# Mutating a helical minibinder against a Neisseriaceae S1 motif protein

One loop lysine stands out in this site on the S1 motif domain-containing protein from Neisseriaceae. The starting design, a 70-residue minibinder with two helices, paired its charge with an aspartate, laid aromatic rings against it and hydrogen bonded to its backbone.

Target sequence: MQAIIIDQTYYIYGVLKMQAIQHYGIVISWFQDKQLGVVRDKDDTGSRLLLLAADLPAGYREPKVGDEITYIAGTDDKNRPCALSPAPVVQANPAARAGDVVKEGDIVRIKVGMWDIKKNGGFGMLASEPEIPVFALGQHLNQFNVPQVGDVLKGRLKRHNNGQWLLTDIDILYPETEQ

Starting binder: QSEFTEELDRFVARLLDGGDAIYRRVRRRARERSGDGFDEEDVQVEFFSVLYQRGREEFLRWLRRLRRRR

Predicted structure:
């Protein structure tokens, strides 16, 4: 069902110093062999902007999924949405650890944080690393039960084409089955 | 603990408020990019990513709290 986070420091001003044109985004995919990826704006998660290797600053040549960047929204030469002037945001514990901690095909357990019956899906966190979100969709459940907040799901990790971790081949683990 | 559960329910309700509008916007943008051939699974994953980001820090605080109370 639900989970709430209590200890987060609340900010209104501190993250918006360059408010007129600068955006904050998360790298949601990076394809090294194609030298491009996709950034999603932190404040508009429906957005998708190209991140081109040619635009990356020196010292930031291989973005990782989960990296936070600043950018200016614009278009490339083919009029596609593009993250211009991208620059990495230095973090003490960046989400880039998602790619370092787990990999495609891993069998993992997540604790459900939210489930929406109408949209048939939700998300949770890795049991081993709670800062790494994993998304799950009802069509990938092996059972007809509806997951609830706090349930443990076991499944196989897939790197979805938008860069998020998606759980597949999902079993809901109940206390009796966990014994 | 009932106060905790009620507070959690109110937070989730706030998180989901406007969710249908967000879903429609995500779906509309997918259609604009790919026409009628867009993958609905992509829309679902994007939608839940939006919800996660709206409540990320509060969600993590609750998760840490739940682990301690276990």
């Amino acid at each position: 069902m639900q989970a709430i986070i209590i200890d987060q420091t609340y900010y209104i001003y501190g993250v918006l110093k360059m408010q007129a044109i600068q955006h904050y985004g998360i790298v949601i995919s990076w394809f090294q062999d194609k030298q491009l990826g996709v950034v999603r704006d932190k404040d508009d998660t429906g957005s998708r902007l190209l991140l081109l290797a040619a635009d990356l600053p020196a010292g930031y040549r291989e973005p990782k999924v989960g990296d936070e960047i600043t950018y200016i929204a614009g278009t490339d030469d083919k009029n596609r949405p593009c993250a211009l002037s991208p620059a990495p945001v230095v973090q003490a514990n960046p989400a880039a650890r998602a790619g370092d901690v787990v990999k495609e095909g891993d069998i993992v357990r997540i604790k459900v944080g939210m489930w929406d019956i109408k949209k048939n899906g939700g998300f949770g966190m890795l049991a081993s690393e709670p800062e790494i979100p994993v998304f799950a969709l009802g069509q990938h459940l092996n059972q007809f039960n509806v997951p609830q907040v706090g349930d443990v799901l076991k499944g196989r990790l897939k790197r979805h084409n938008n860069g998020q971790w998606l759980l597949t081949d999902i079993d809901i683990l109940y206390p009796e089955t966990e014994q | 603990q009932s106060e905790f559960t009620e507070e959690l329910d109110r937070f989730v309700a706030r998180l989901l408020d406007g969710g249908d509008a967000i879903y429609r916007r995500v779906r509309r943008r997918a259609r604009e990019r790919s026409g009628d051939g867009f993958d609905e699974e992509d829309v679902q994953v994007e939608f839940f990513s939006v919800l996660y980001q709206r409540g990320r820090e509060e969600f993590l605080r609750w998760l840490r709290r739940l682990r301690r109370r276990r």

Nothing was measured in a lab, so every structure and outcome here is a computed prediction. Each variant mutated the binder that was then the running best and was compared with it.

## 1. Phe4Leu

Phe4Leu was predicted to strengthen binding and became the running best. Neither side chain made a steady target contact from this spot on helix 1. The pose shifted and binder Leu16 gained packing against target Met114, so the benefit was probably indirect.

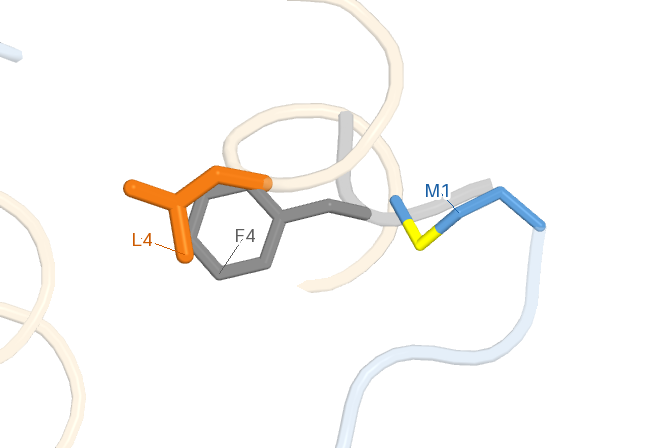
Phe4Leu with target Met1, showing the old side chain in gray, the new one in orange and the target in blue. In every panel, a dashed line is a polar contact in that particular model; the text follows the consensus of the predictions, so the two can differ.

## 2. Glu41Lys + Arg64Glu

Predicted affinity decreased sharply with Glu41Lys + Arg64Glu. Binder Glu41 had rested on target Leu137, hydrogen bonded to His140 and formed a salt bridge with Lys158, while binder Arg64 only grazed target Glu131. The variant could not be placed reliably. Reversing the charge beside Lys158 is a plausible cause, though neither mutation was tested alone.

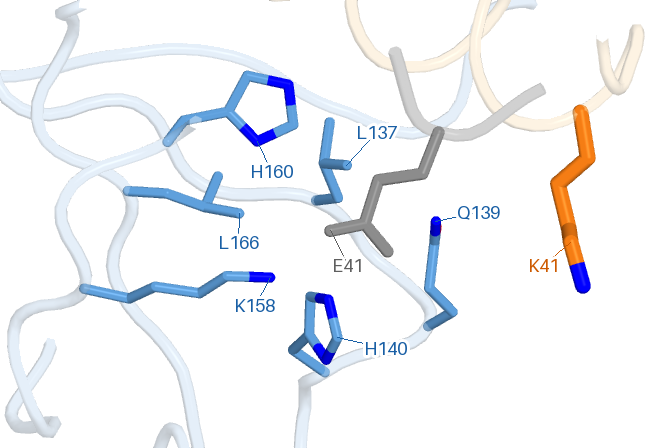
Glu41Lys with target residues including Leu137, His140 and Lys158.

## 3. Glu7Ser

Glu7Ser was expected to hurt binding. Position 7 had no steady target contact before or after, yet the pose moved, and binder Leu16, Phe59 and Leu60 came away from target Asp116, Phe123 and Met125, respectively. The local contacts do not explain that movement.

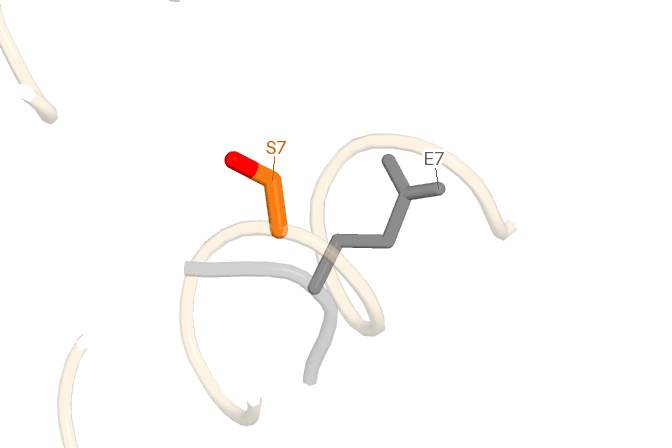
Glu7Ser, with no target residue near enough to draw.

## 4. Val45Asn + Leu60Gln

With Val45Asn + Leu60Gln, predicted binding was greatly reduced. On helix 2, Val45 had sat against target His160 and Leu166, and binder Leu60 against target Met125. No dependable pose emerged afterward. Amides are costly to bury without hydrogen bond partners, which could make either a poor substitute for a nonpolar side chain.

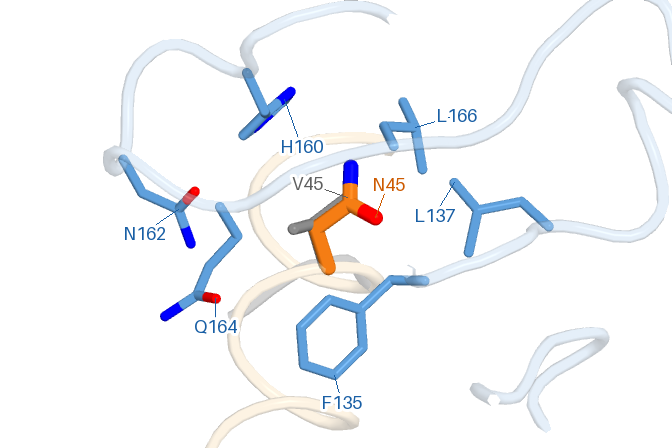
Val45Asn with target residues including Leu137, His160 and Leu166.

## 5. Asp42Glu + Phe47Ile

Asp42Glu + Phe47Ile was predicted to impair binding severely, leaving the pose uncertain. Binder Asp42 had hydrogen bonded to target His160, and binder Phe47 had lain against the target's loop lysine, Lys119. A longer acid might misplace the bond, or isoleucine might cover the lysine less well than a flat ring.

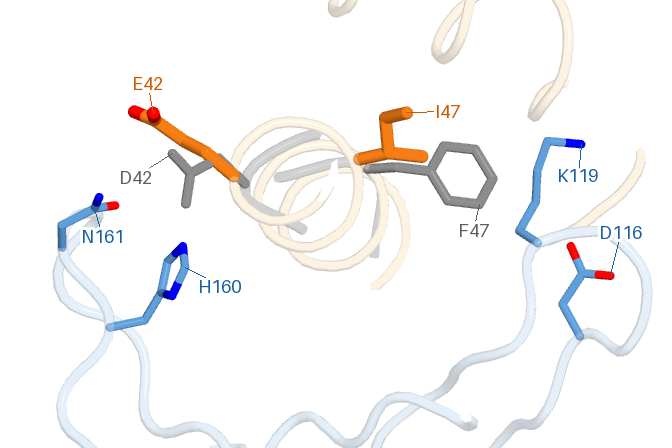
Asp42Glu + Phe47Ile with target Asp116, Lys119, His160 and Asn161.

## 6. Glu41Phe + Tyr52Val

A large drop in predicted affinity followed Glu41Phe + Tyr52Val, and no trustworthy pose remained. Phenylalanine cannot reproduce the glutamate's polar bonds to target His140 and Lys158. Valine has much less reach than binder Tyr52, which had spanned target Phe123, Pro133 and Phe135. Either loss could have been responsible.

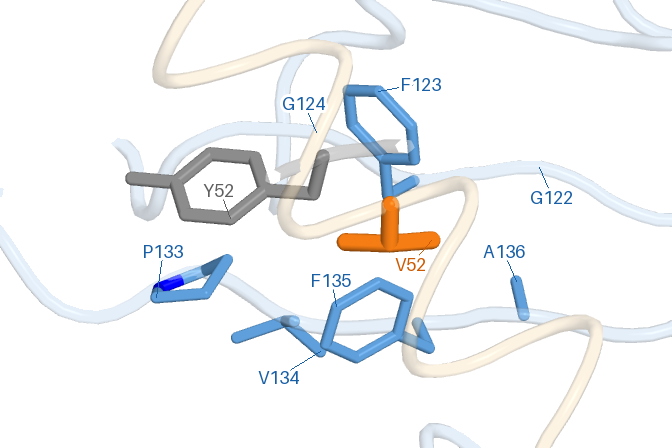
Tyr52Val with target residues including Phe123, Pro133 and Phe135.

## 7. Arg56Leu

Arg56Leu was predicted to weaken binding. The arginine on helix 2 had only brushed target Glu131, and leucine found no steady partner. As the pose shifted, binder Leu16 left target Met114 and Asp116, and binder Phe59 left target Phe123. Those losses may have mattered more than the local one.

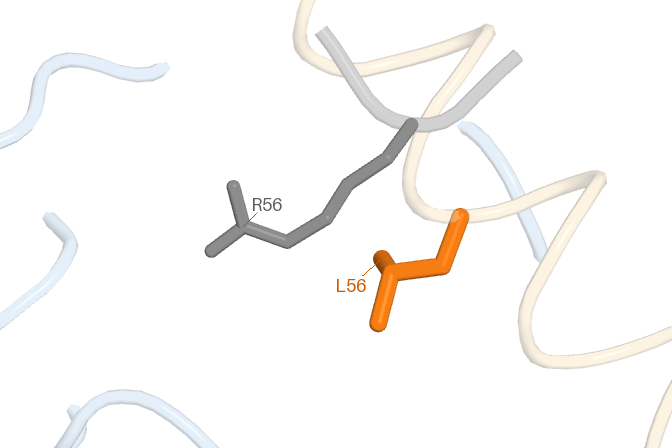
Arg56Leu, with no target residue within drawing distance.

## 8. Asp20Glu

Predicted binding was reduced by Asp20Glu. Both acids formed salt bridges from helix 1 to target Lys118 and Lys119, so the contacts offer no clear explanation. The pose did shift, perhaps to accommodate the longer side chain.

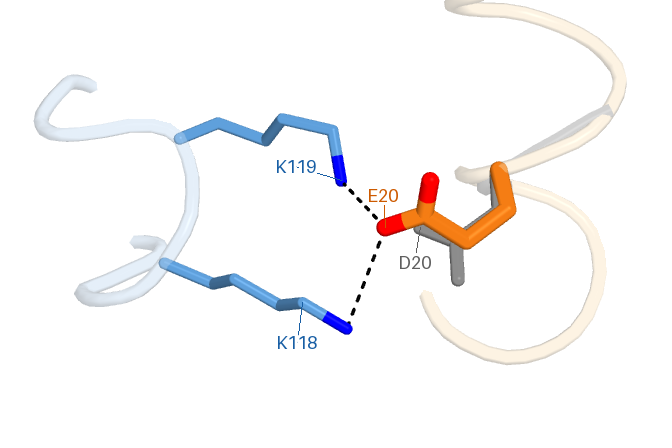
Asp20Glu with target Lys118 and Lys119.

## 9. Asp9Trp + Arg56Met

Predicted affinity increased greatly with Asp9Trp + Arg56Met, and both mutations joined Phe4Leu in the running best. Binder Asp9 had scarcely reached target Val149. In a different pose, the tryptophan lay across target Gly113, Phe123, Gly124 and Met125. Glycines leave backbone exposed, and beside nonpolar side chains they can make a good bed for a broad ring.

Binder Met56 had no steady contact, where arginine had grazed target Glu131. The contacts thus point toward the tryptophan, but no variant separated the two mutations.

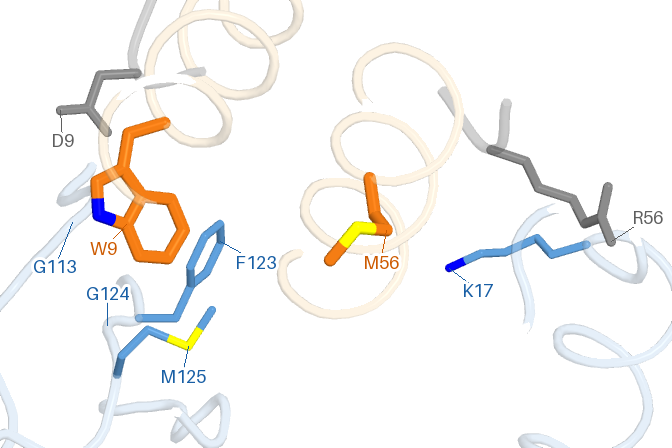
Asp9Trp + Arg56Met with target residues including Gly113, Phe123, Gly124 and Met125.

## 10. Leu8Met

Leu8Met was predicted to impair binding. Methionine packed against target Met125, which leucine had hardly reached, and in the shifted pose binder Gln53 and Leu60 met target Phe31 and Leu50. However, binder Gln1 and Ser2 lost hydrogen bonds to target Leu126 and Glu131, and binder Thr5 left target Met125. With gains as well as losses, the contacts do not settle the cause.

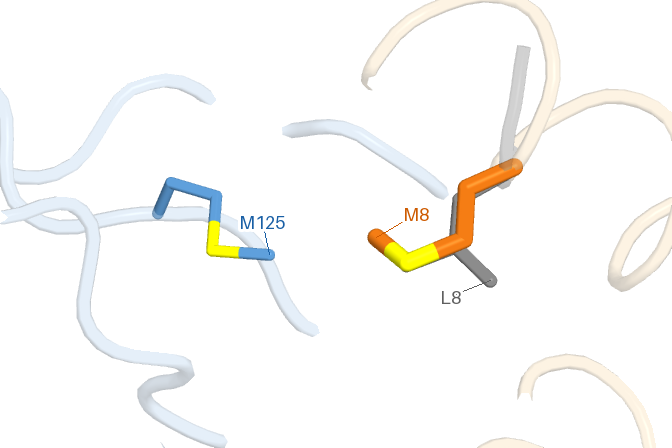
Leu8Met with target Met125.

## 11. Leu8Phe + Glu46Asp

Leu8Phe + Glu46Asp was predicted to improve binding, and both mutations were carried forward. The phenylalanine rested on target Phe123 and Met125, while the shorter acid kept the hydrogen bond to target Asn162. The pose adjusted, bringing binder Trp9 onto target Met114 and binder Tyr52 onto target Ser29, though binder Arg29 also approached the like-charged target Lys34.

Binder Gln1 and Ser2 lost the same hydrogen bonds as with Leu8Met, so that loss alone was apparently not decisive. A ring at position 8 may suit this patch better than methionine, but Glu46Asp could also have contributed.

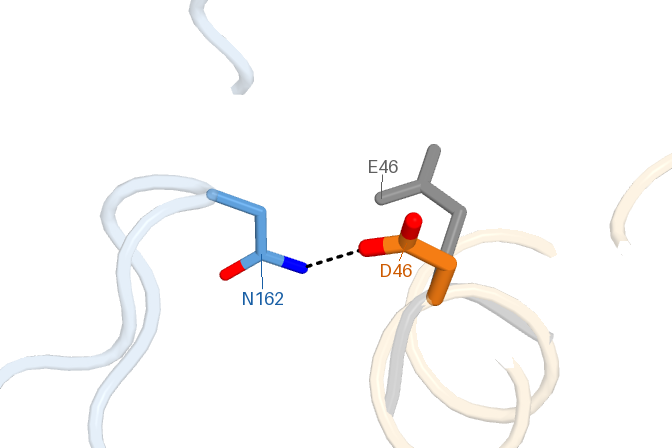
Glu46Asp with target Asn162.

## 12. Asp42Glu + Leu51Asn

Asp42Glu + Leu51Asn was expected to hurt binding badly, and the binder could not be positioned with confidence. Its Asp42 had both packed against and hydrogen bonded to target His160, while its Leu51 had lightly touched target Met114 and Phe123. A second large loss involving Asp42Glu casts suspicion on that mutation, although a polar residue at 51 might instead have disturbed the binder's own packing.

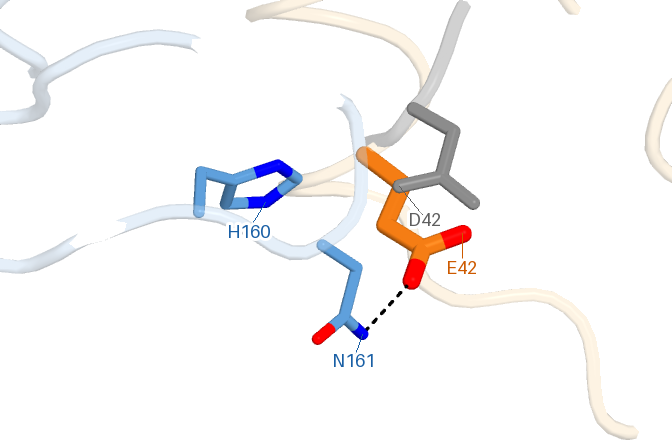
Asp42Glu with target His160 and Asn161.

## 13. Tyr23Phe

Predicted binding was essentially unchanged by Tyr23Phe, so the running best kept tyrosine. Either ring lay against target Lys119, suggesting that the hydroxyl added little. Binder Gln53 lost contact with target Leu36 at no evident cost.

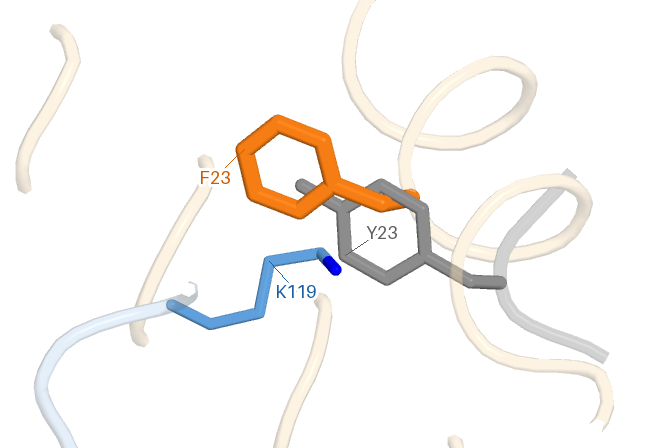
Tyr23Phe with target Lys119.

## 14. Gln44Ile + Arg61Glu

With Gln44Ile + Arg61Glu, predicted affinity decreased. Binder Gln44 had hydrogen bonded to target Gln139 and the backbone of target Lys119 and Asn120. Isoleucine retained only its packing against target Leu137. The mutation at 61 removed a like charge near target Arg80 but formed no steady contact.

The shifted pose added contacts, including binder Phe48 with target Phe123, but broke others, including the salt bridge from binder Asp20 to target Lys119. The lost polar bonds plausibly outweighed the gains, though neither mutation was isolated.

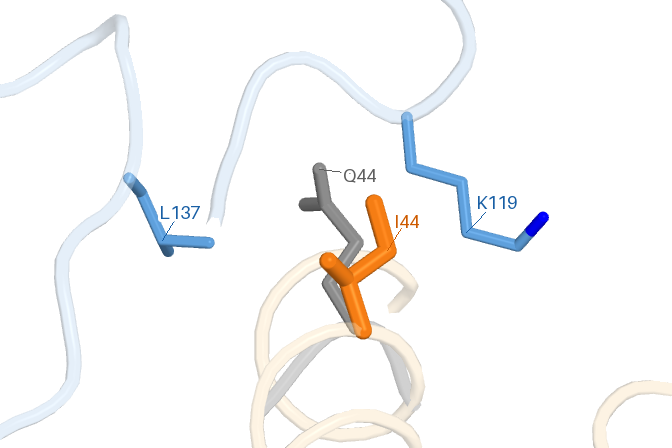
Gln44Ile with target Lys119 and Leu137.

## 15. Tyr23Phe + Arg70Gln

Tyr23Phe + Arg70Gln left predicted binding about the same and was not kept. The ring again stayed on target Lys119, and the binder's last residue had no steady partner in either form. A new contact between binder Arg64 and target Asn79 brought no clear benefit.

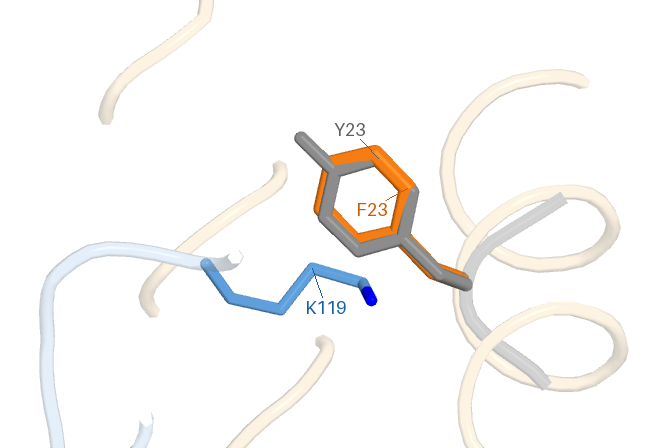
Tyr23Phe alongside target Lys119.

## 16. Val45Thr + Phe59Ala

Val45Thr + Phe59Ala was predicted to weaken binding drastically, with no reliable pose. Binder Val45 had nestled among target Leu137, His160 and Leu166, where threonine would introduce a hydroxyl. As with Val45Asn, polarity may have been unwelcome there. Binder Phe59 had only skimmed target Arg48, but removing its ring could have loosened the binder's fold.

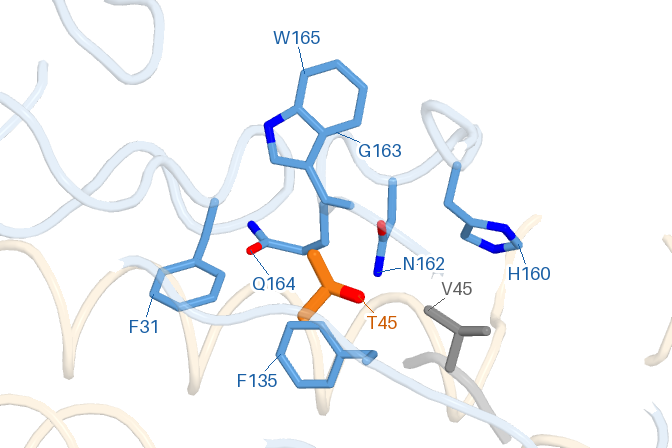
Val45Thr with target residues including Phe135, His160 and Gln164.

## 17. Asp46Asn

Asp46Asn made no appreciable difference to predicted affinity, and aspartate stayed. The amide preserved the hydrogen bond to target Asn162, suggesting that this contact did not need a charge. Elsewhere, binder Arg64 gained packing against target Arg80.

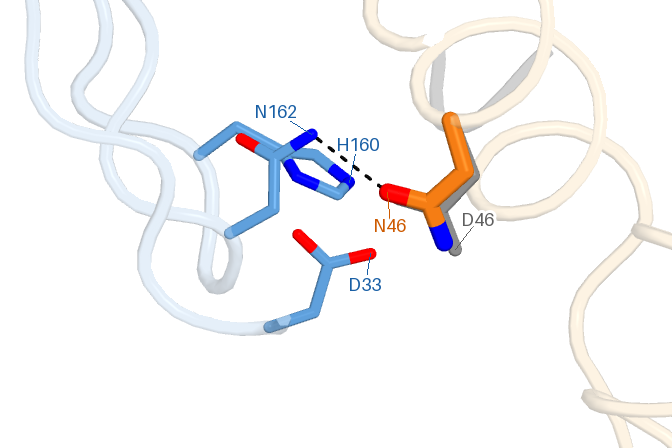
Asp46Asn with target Asp33, His160 and Asn162.

## The best design and what the target wants

Variant 11 was best overall, carrying Phe4Leu + Leu8Phe + Asp9Trp + Glu46Asp + Arg56Met. Its predicted binding was greatly improved over the start, and its interface was modelled with confidence.

Final binder: QSELTEEFWRFVARLLDGGDAIYRRVRRRARERSGDGFDEEDVQVDFFSVLYQRGMEEFLRWLRRLRRRR

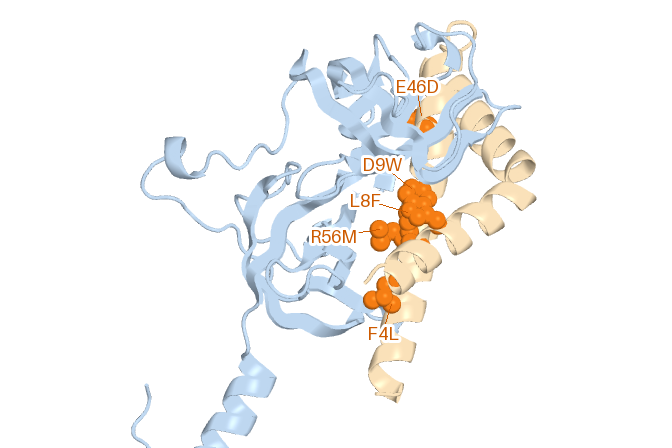
The final complex, with the target pale blue, the binder pale orange and side chains that differ from the start as orange spheres.

The predictions favored broad nonpolar coverage of target Met114, Phe123, Met125 and Phe135, supplied by binder aromatics at 8, 9, 48 and 52 together with Val12 and Leu16. Around target Lys119, they favored binder aspartate at 20, rings at 23 and 47, and glutamine at 44. Nearby, the best binder kept Glu41 for target His140, Asp42 for target His160 and a nonpolar Val45, while aspartate or asparagine at 46 served target Asn162. Farther along helix 2, binder Met56 and Leu60 covered the area around target Arg48, and binder Glu57 and Arg67 paired with target Arg80 and Asp44.

The predictions disfavored a longer acid at binder position 20, as well as Glu7Ser, Leu8Met and Arg56Leu. On the less certain evidence of paired mutations, they also argued against lengthening Asp42, replacing the polar groups at 41 or 44, making 45 polar, or removing the rings at 47 or 52.